Interviewer: The target is the SAM domain of human ephrin type-A receptor 2: VPFRTVSEWLESIKMQQYTEHFMAAGYTAIEKVVQMTNDDIKRIGVRLPGHQKRIAYSLLGLKDQ

The starting antibody Fv, numbered sequentially along each chain, is: VH: QVELVQSGAEVKKPGESLKISCKGSGYIFTNYGIGWVRQAPGKGLEWMGEIIPEFDMIEYSPSFQGQVTISADKSISTAYLQWSSLKASDTAMYYCARVHPIYKAMDYWGQGTLVTVSS VL: DIALTQPASVSGSPGQSITISCTGTSSGVRNLKYLSWYQQHPGKAPKLMIYEVSKRASGVSNRFSGSKSGNTASLTISGLQAEDEADYYCSSVDEEKMTTVFGGGTKLTVL

Predicted complex (target, then binder):
Amino acid sequence: VPFRTVSEWLESIKMQQYTEHFMAAGYTAIEKVVQMTNDDIKRIGVRLPGHQKRIAYSLLGLKDQ
Amino acid sequence: QVELVQSGAEVKKPGESLKISCKGSGYIFTNYGIGWVRQAPGKGLEWMGEIIPEFDMIEYSPSFQGQVTISADKSISTAYLQWSSLKASDTAMYYCARVHPIYKAMDYWGQGTLVTVSS
Amino acid sequence: DIALTQPASVSGSPGQSITISCTGTSSGVRNLKYLSWYQQHPGKAPKLMIYEVSKRASGVSNRFSGSKSGNTASLTISGLQAEDEADYYCSSVDEEKMTTVFGGGTKLTVL
Repeated sequence: VPFRTVSEWLESIKMQQYTEHFMAAGYTAIEKVVQMTNDDIKRIGVRLPGHQKRIAYSLLGLKDQ
Repeated sequence: QVELVQSGAEVKKPGESLKISCKGSGYIFTNYGIGWVRQAPGKGLEWMGEIIPEFDMIEYSPSFQGQVTISADKSISTAYLQWSSLKASDTAMYYCARVHPIYKAMDYWGQGTLVTVSS
Repeated sequence: DIALTQPASVSGSPGQSITISCTGTSSGVRNLKYLSWYQQHPGKAPKLMIYEVSKRASGVSNRFSGSKSGNTASLTISGLQAEDEADYYCSSVDEEKMTTVFGGGTKLTVL
């Protein structure tokens, strides 16, 4: 498993600014994060399209493992 | 084996609509992105945009925003590129390509769909 | 305008080595982390040759190599062969805009 925590994962893609957004919404483990939809990403407060896309592609990479 | 098969060549008149398709096989369709690339006759490659089908997340090149619609149907592993009103300047070869989620390269390409728009 | 700049053409003789450059001109592509190279023969779809600057795609001859210095990536073809005559495109992601860009392409002629 390449990442133990959501924080480690977000740091790897330089999106650590969103760690509290994920935690507050209950996305506290990689297993929950890989189930997120586009609407989930927007709902927790990731508003910039570039950040949304970076997160989305990283989620695909996590699922491909 | 990974394969992207595009719909056949089209001959259209200005003002007509068109939807072309790109069907992926030999891989898990929802694990990758699909990009669309235009090549006008004798010209280079132009990235038009891409879709991440798993998330229905669509990004357009600024040059093509509002000019085309990109979509996908996950149930049949197919991506689409669509015009509501074709122009003569839309005459080009259109490729789809699979986008690798980690290294962001287009590792497999469709055969291309030639679209000719003339009055 | 174009964020990746390539020479319009290069040429070489069989057996020689040639290099095609690709220079990033916007802040989002300056790092060239996702830089890839594509080969396109006339009438054919492009083929991925190099990804992540220097990694060879499956089935691609070790005569093809990629490198980077600063904001310029290079594709080097050693032992030039007639079949290498094609158009070559670099591509990368503009991380600021999260869009993909292609260079203008380079026609390689084998003389």

All structures and binding outcomes here are computed predictions, not measurements.

The first step is heavy F55Q. What happens?

Designer: Heavy Phe55 rests against target Thr37, Asn38, Ala56, Leu59 and Leu60. With glutamine, predicted affinity falls. The complex cannot be placed reliably, but this largely nonpolar patch probably prefers the ring. The starting design remains the template, our best so far.

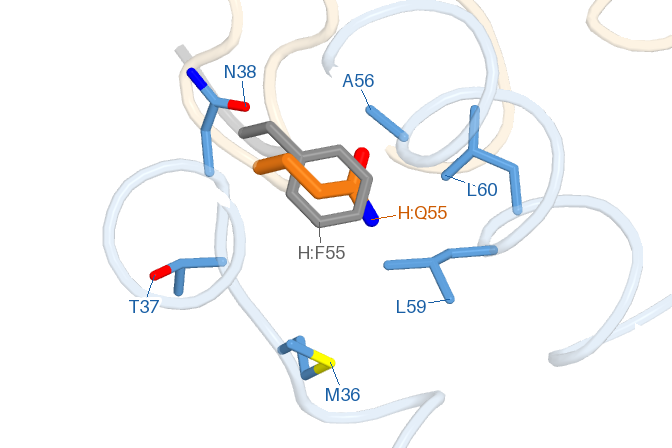
Heavy F55Q near target Ala56, Leu59 and Leu60, with the old side chain gray, the new orange and target residues blue. Throughout, dashed lines are the polar contacts of just the one model drawn; the text counts only contacts that most of the models share.

Interviewer: And light M98F?

Designer: Light Met98 touches target Gly50 and Arg54 and makes a backbone hydrogen bond to target Lys53. The variant is expected to be a stronger binder and becomes the template. Phenylalanine keeps that bond and lies against target Lys53 and Arg54, whose long side chains may suit a flat ring.

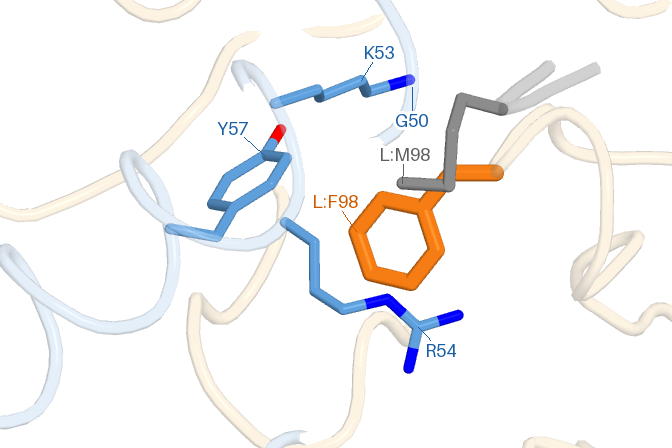
Light M98F near target Lys53 and Arg54.

Interviewer: What about light F98Q?

Designer: This replaces the ring lying on target Lys53 and Arg54, and the result is inferior by the score. Glutamine retains the backbone bond but settles against target Gly50, suggesting that side-chain packing matters here.

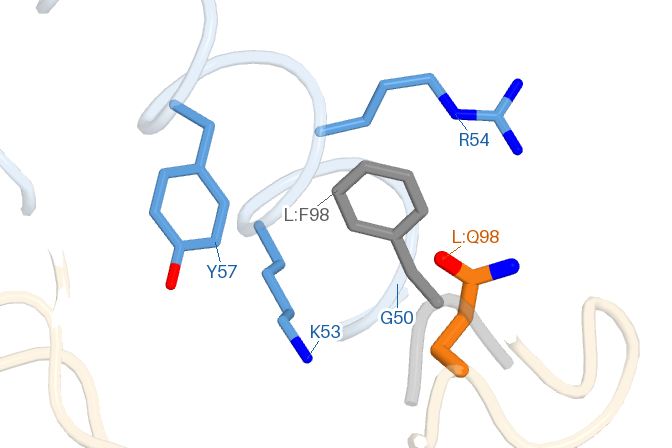
Light F98Q near target Gly50, Lys53 and Arg54.

Interviewer: Heavy N31Y, I52L and V99I together?

Designer: Heavy Asn31 grazes target Leu60 and Asp64, heavy Ile52 touches target Tyr57 and Leu60, and heavy Val99 meets the same tyrosine. Predicted affinity rises, so all three carry forward. Heavy Leu52 contacts target Ala56 and Tyr57, and light Phe98 joins heavy Ile99 against that tyrosine. Enclosing it better may help, though no single change can take credit.

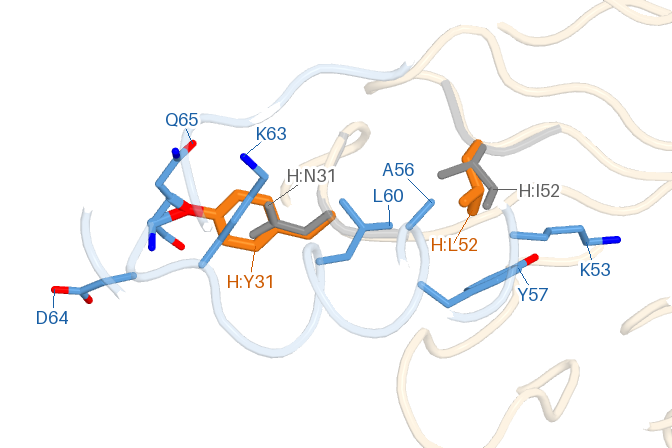
Heavy I52L and N31Y near target Ala56, Tyr57, Leu60 and Asp64.

Interviewer: How do heavy M57Q and E59Q fare with light N31Q?

Designer: Heavy Met57 covers target Gln52, Lys53 and Ala56, heavy Glu59 touches target Lys53, and light Asn31 brushes target Lys14. This is expected to be a much weaker binder. No dependable structure emerges, so lost nonpolar packing and lost negative charge are only possible explanations.

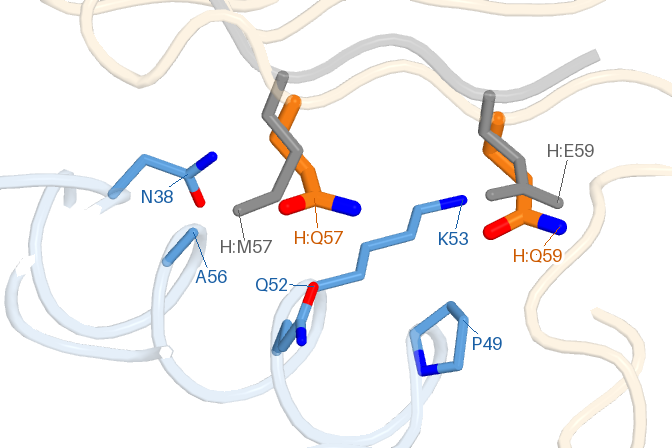
Heavy M57Q and E59Q near target Gln52, Lys53 and Ala56.

Interviewer: Heavy Y31N and K104L, with light R30G and T99S?

Designer: Heavy Lys104 leans on target Tyr57. Heavy Tyr31 only skims target Leu60 and Asp64, light Thr99 skims target Lys53, and light Arg30 has no lasting contact. The combination is superior by the score and becomes the template. Contacts at these positions hardly shift. Heavy Leu104 may suit the tyrosine better, or shedding two positive charges may help against this basic surface.

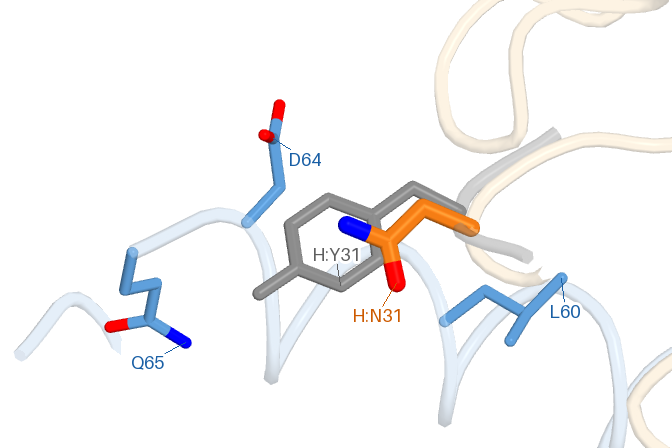
Heavy Y31N near target Leu60 and Asp64.

Interviewer: What of heavy L104K with light E96D and F98M?

Designer: Heavy Leu104 touches target Tyr57, light Glu96 grazes target Gly50, and light Phe98 spans target Lys53, Arg54 and Tyr57. Predicted affinity falls. Light Met98 misses the tyrosine, and light Glu95 loses its salt bridge to target Arg54, but the step isolates no cause.

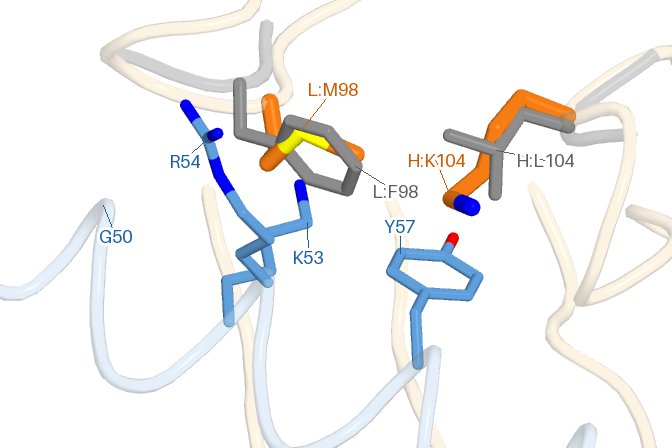
Light F98M and heavy L104K near target Lys53, Arg54 and Tyr57.

Interviewer: And light F98M with heavy L52I and I99V?

Designer: All three template residues touch target Tyr57, and heavy Leu52 also meets target Ala56. Predicted affinity is about level, so the template stays. Light Met98 again misses the tyrosine and the same salt bridge disappears, so those losses alone probably do not explain the previous step.

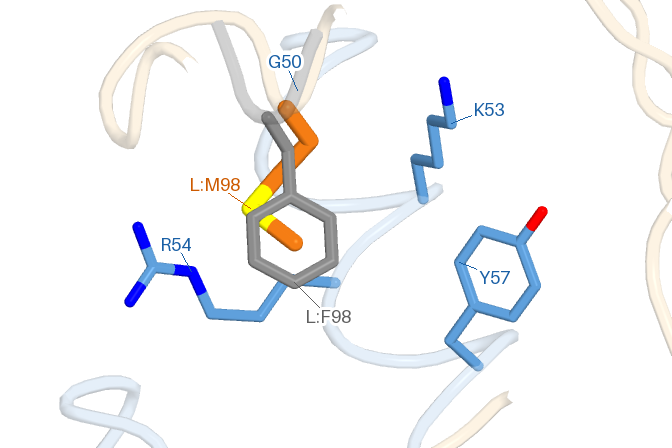
Light F98M near target Gly50, Lys53 and Arg54.

Interviewer: Heavy F55V, with light A57P and S99N?

Designer: Heavy Phe55 fills the patch around target Leu59, light Ser99 brushes target Lys53, and light Ala57 makes no regular contact. The variant is inferior by the score. Heavy Val55 keeps only target Thr37 and a backbone bond to target Asn38. Light Asn99 gains a hydrogen bond to target Lys53, while heavy Glu59 loses its salt bridge there. Valine is probably too small for the patch.

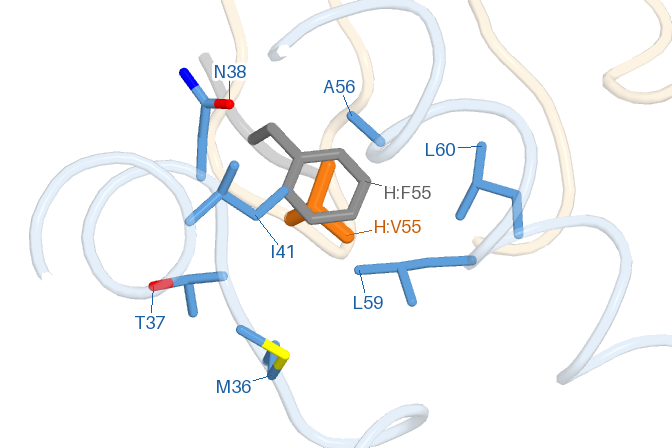
Heavy F55V near target Thr37, Asn38 and Leu59.

Interviewer: How about heavy L52I with light N31D?

Designer: Heavy Leu52 sits against target Ala56 and Tyr57, while light Asn31 has no consistent partner. Predicted affinity rises slightly, and both changes enter the template. Heavy Ile52 trades target Ala56 for Leu60, and light Asp31 just reaches target Lys14, perhaps adding a weak charge attraction.

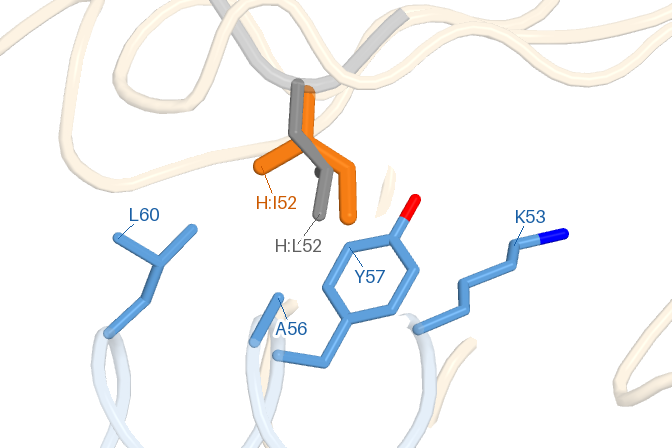
Heavy L52I near target Ala56, Tyr57 and Leu60.

Interviewer: Heavy F55Q and P101N, plus light E95Y?

Designer: Heavy Phe55 occupies its usual patch, heavy Pro101 touches target Tyr57, Leu60 and Gly61, and light Glu95 pairs with target Arg54. Predicted affinity falls sharply. Heavy Gln55 hydrogen-bonds to the target backbone at Met36 and Asn38 but packs only against Ala56. Heavy Asn101 keeps just target Leu60, and light Tyr95 disengages. The new polar bonds apparently cannot offset these losses.

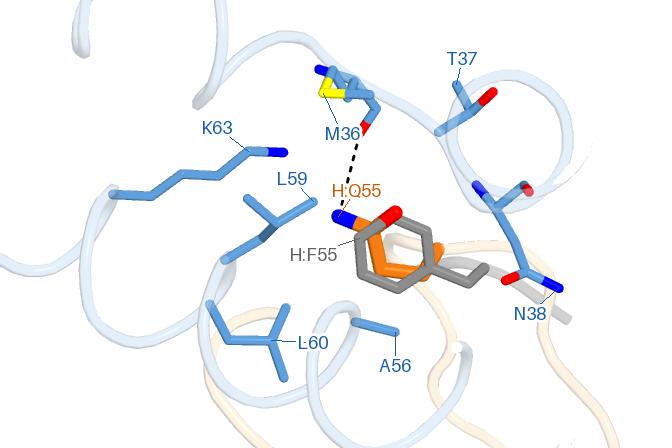
Heavy F55Q near target Met36, Asn38 and Ala56.

Interviewer: What do heavy I52Y and E59Y do?

Designer: Heavy Ile52 contacts target Tyr57 and Leu60, and heavy Glu59 forms a salt bridge with target Lys53. The pair is far inferior by the score. The binding arrangement is uncertain, but one tyrosine may crowd the interface while the other removes a useful charge.

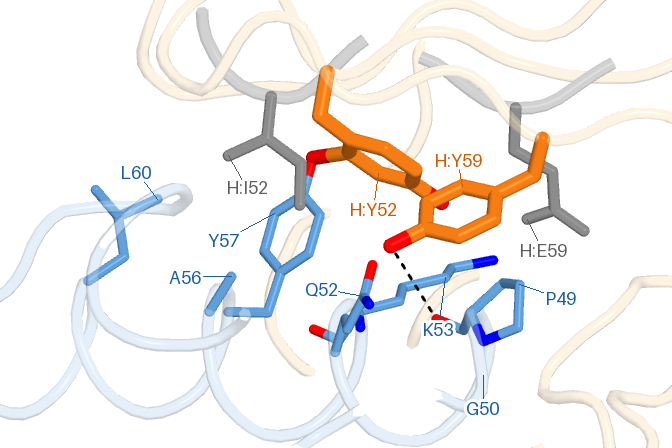
Heavy I52Y and E59Y near target Lys53, Tyr57 and Leu60.

Interviewer: Heavy N31R, with light A57P and K97Y?

Designer: Heavy Asn31 skims target Leu60 and Asp64, light Lys97 skims target Gly50 and Lys53, and light Ala57 has no stable contact. The variant is expected to bind about equally well, leaving the template unchanged. Light Tyr97 meets target Pro49. Heavy Arg31 forms a salt bridge with target Asp64 but approaches the positive target Lys63, so attraction and repulsion may cancel.

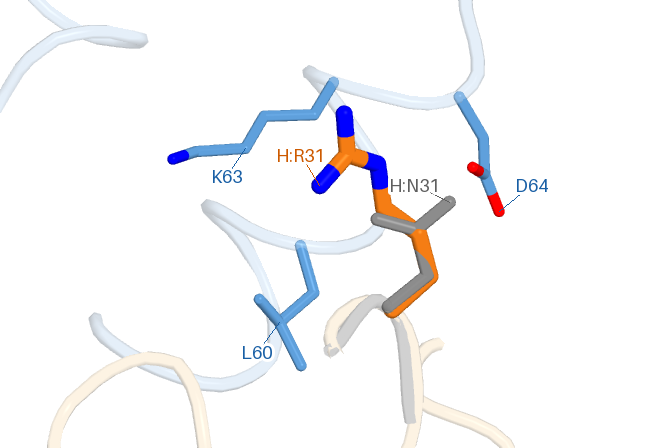
Heavy N31R near target Lys63 and Asp64.

Interviewer: And heavy P101H with light K97D and F98Y?

Designer: Heavy Pro101 lies on target Tyr57, Leu60 and Gly61, light Lys97 grazes target Gly50 and Lys53, and light Phe98 covers target Lys53, Arg54 and Tyr57. A weaker binder is expected. Histidine keeps proline's partners, but light Tyr98 leaves target Tyr57 and bonds to the backbone of target Ile13. Heavy Phe55 also loses some packing, so the changes may unsettle the wider fit.

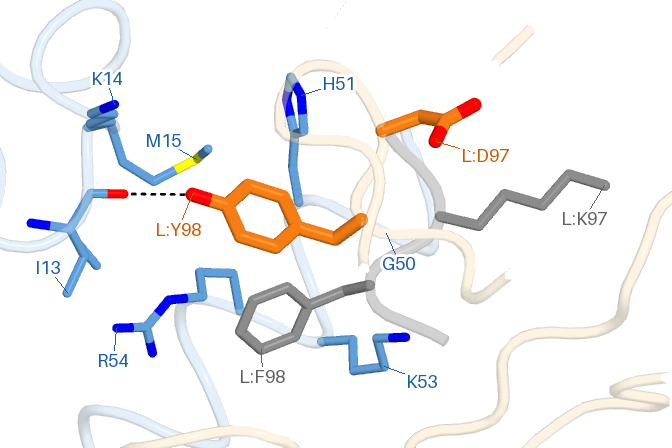
Light F98Y and K97D near target Ile13, Gly50 and Arg54.

Interviewer: What about heavy N31R, I52L and I58T?

Designer: Heavy Asn31 brushes target Leu60 and Asp64, heavy Ile52 touches target Tyr57 and Leu60, and heavy Ile58 has no persistent contact. The result is comparable by the score, and the template stands. Heavy Leu52 adds target Ala56, and heavy Arg31 again sits between opposite charges. Gains and losses elsewhere may balance.

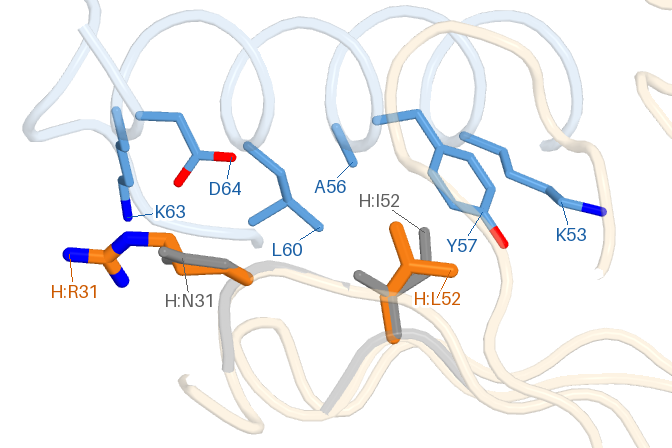
Heavy I52L and N31R near target Tyr57, Lys63 and Asp64.

Interviewer: Which design is best overall?

Designer: The current template, which is expected to be a much stronger binder than the start and has a confidently predicted interface. It carries heavy V99I and K104L with light R30G, N31D, M98F and T99S: VH: QVELVQSGAEVKKPGESLKISCKGSGYIFTNYGIGWVRQAPGKGLEWMGEIIPEFDMIEYSPSFQGQVTISADKSISTAYLQWSSLKASDTAMYYCARIHPIYLAMDYWGQGTLVTVSS VL: DIALTQPASVSGSPGQSITISCTGTSSGVGDLKYLSWYQQHPGKAPKLMIYEVSKRASGVSNRFSGSKSGNTASLTISGLQAEDEADYYCSSVDEEKFSTVFGGGTKLTVL

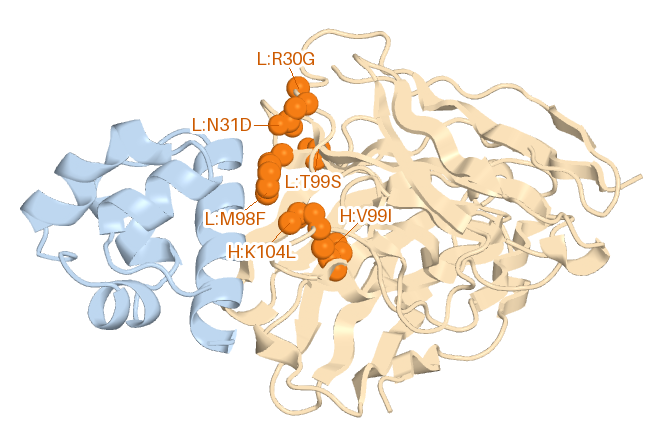
The final complex, with the target pale blue, the binder pale orange and side chains that differ from the start as orange spheres.

Interviewer: So what does this target want from a binder?

Designer: The predictions favor phenylalanine at heavy 55, on the patch around target Leu59, and at light 98, along target Lys53 and Arg54. Only these preferences rest on single changes, and methionine at light 98 is tolerated in one combination.

Around target Tyr57, they favor nonpolar side chains: isoleucine or leucine at heavy 52, with heavy Ile99, Pro101 and Leu104, and heavy Met57 nearby on target Ala56. Acidic residues meet the target's positive charges: heavy Glu50 and Glu59 at target Lys53, heavy Glu54 at target Lys63, and, less critically, light Glu95 at target Arg54.

They disfavor glutamine in place of either phenylalanine. Combined changes also caution against shrinking heavy 55, putting tyrosine at heavy 52, replacing heavy Met57 or Pro101, and removing the charge of heavy Glu59.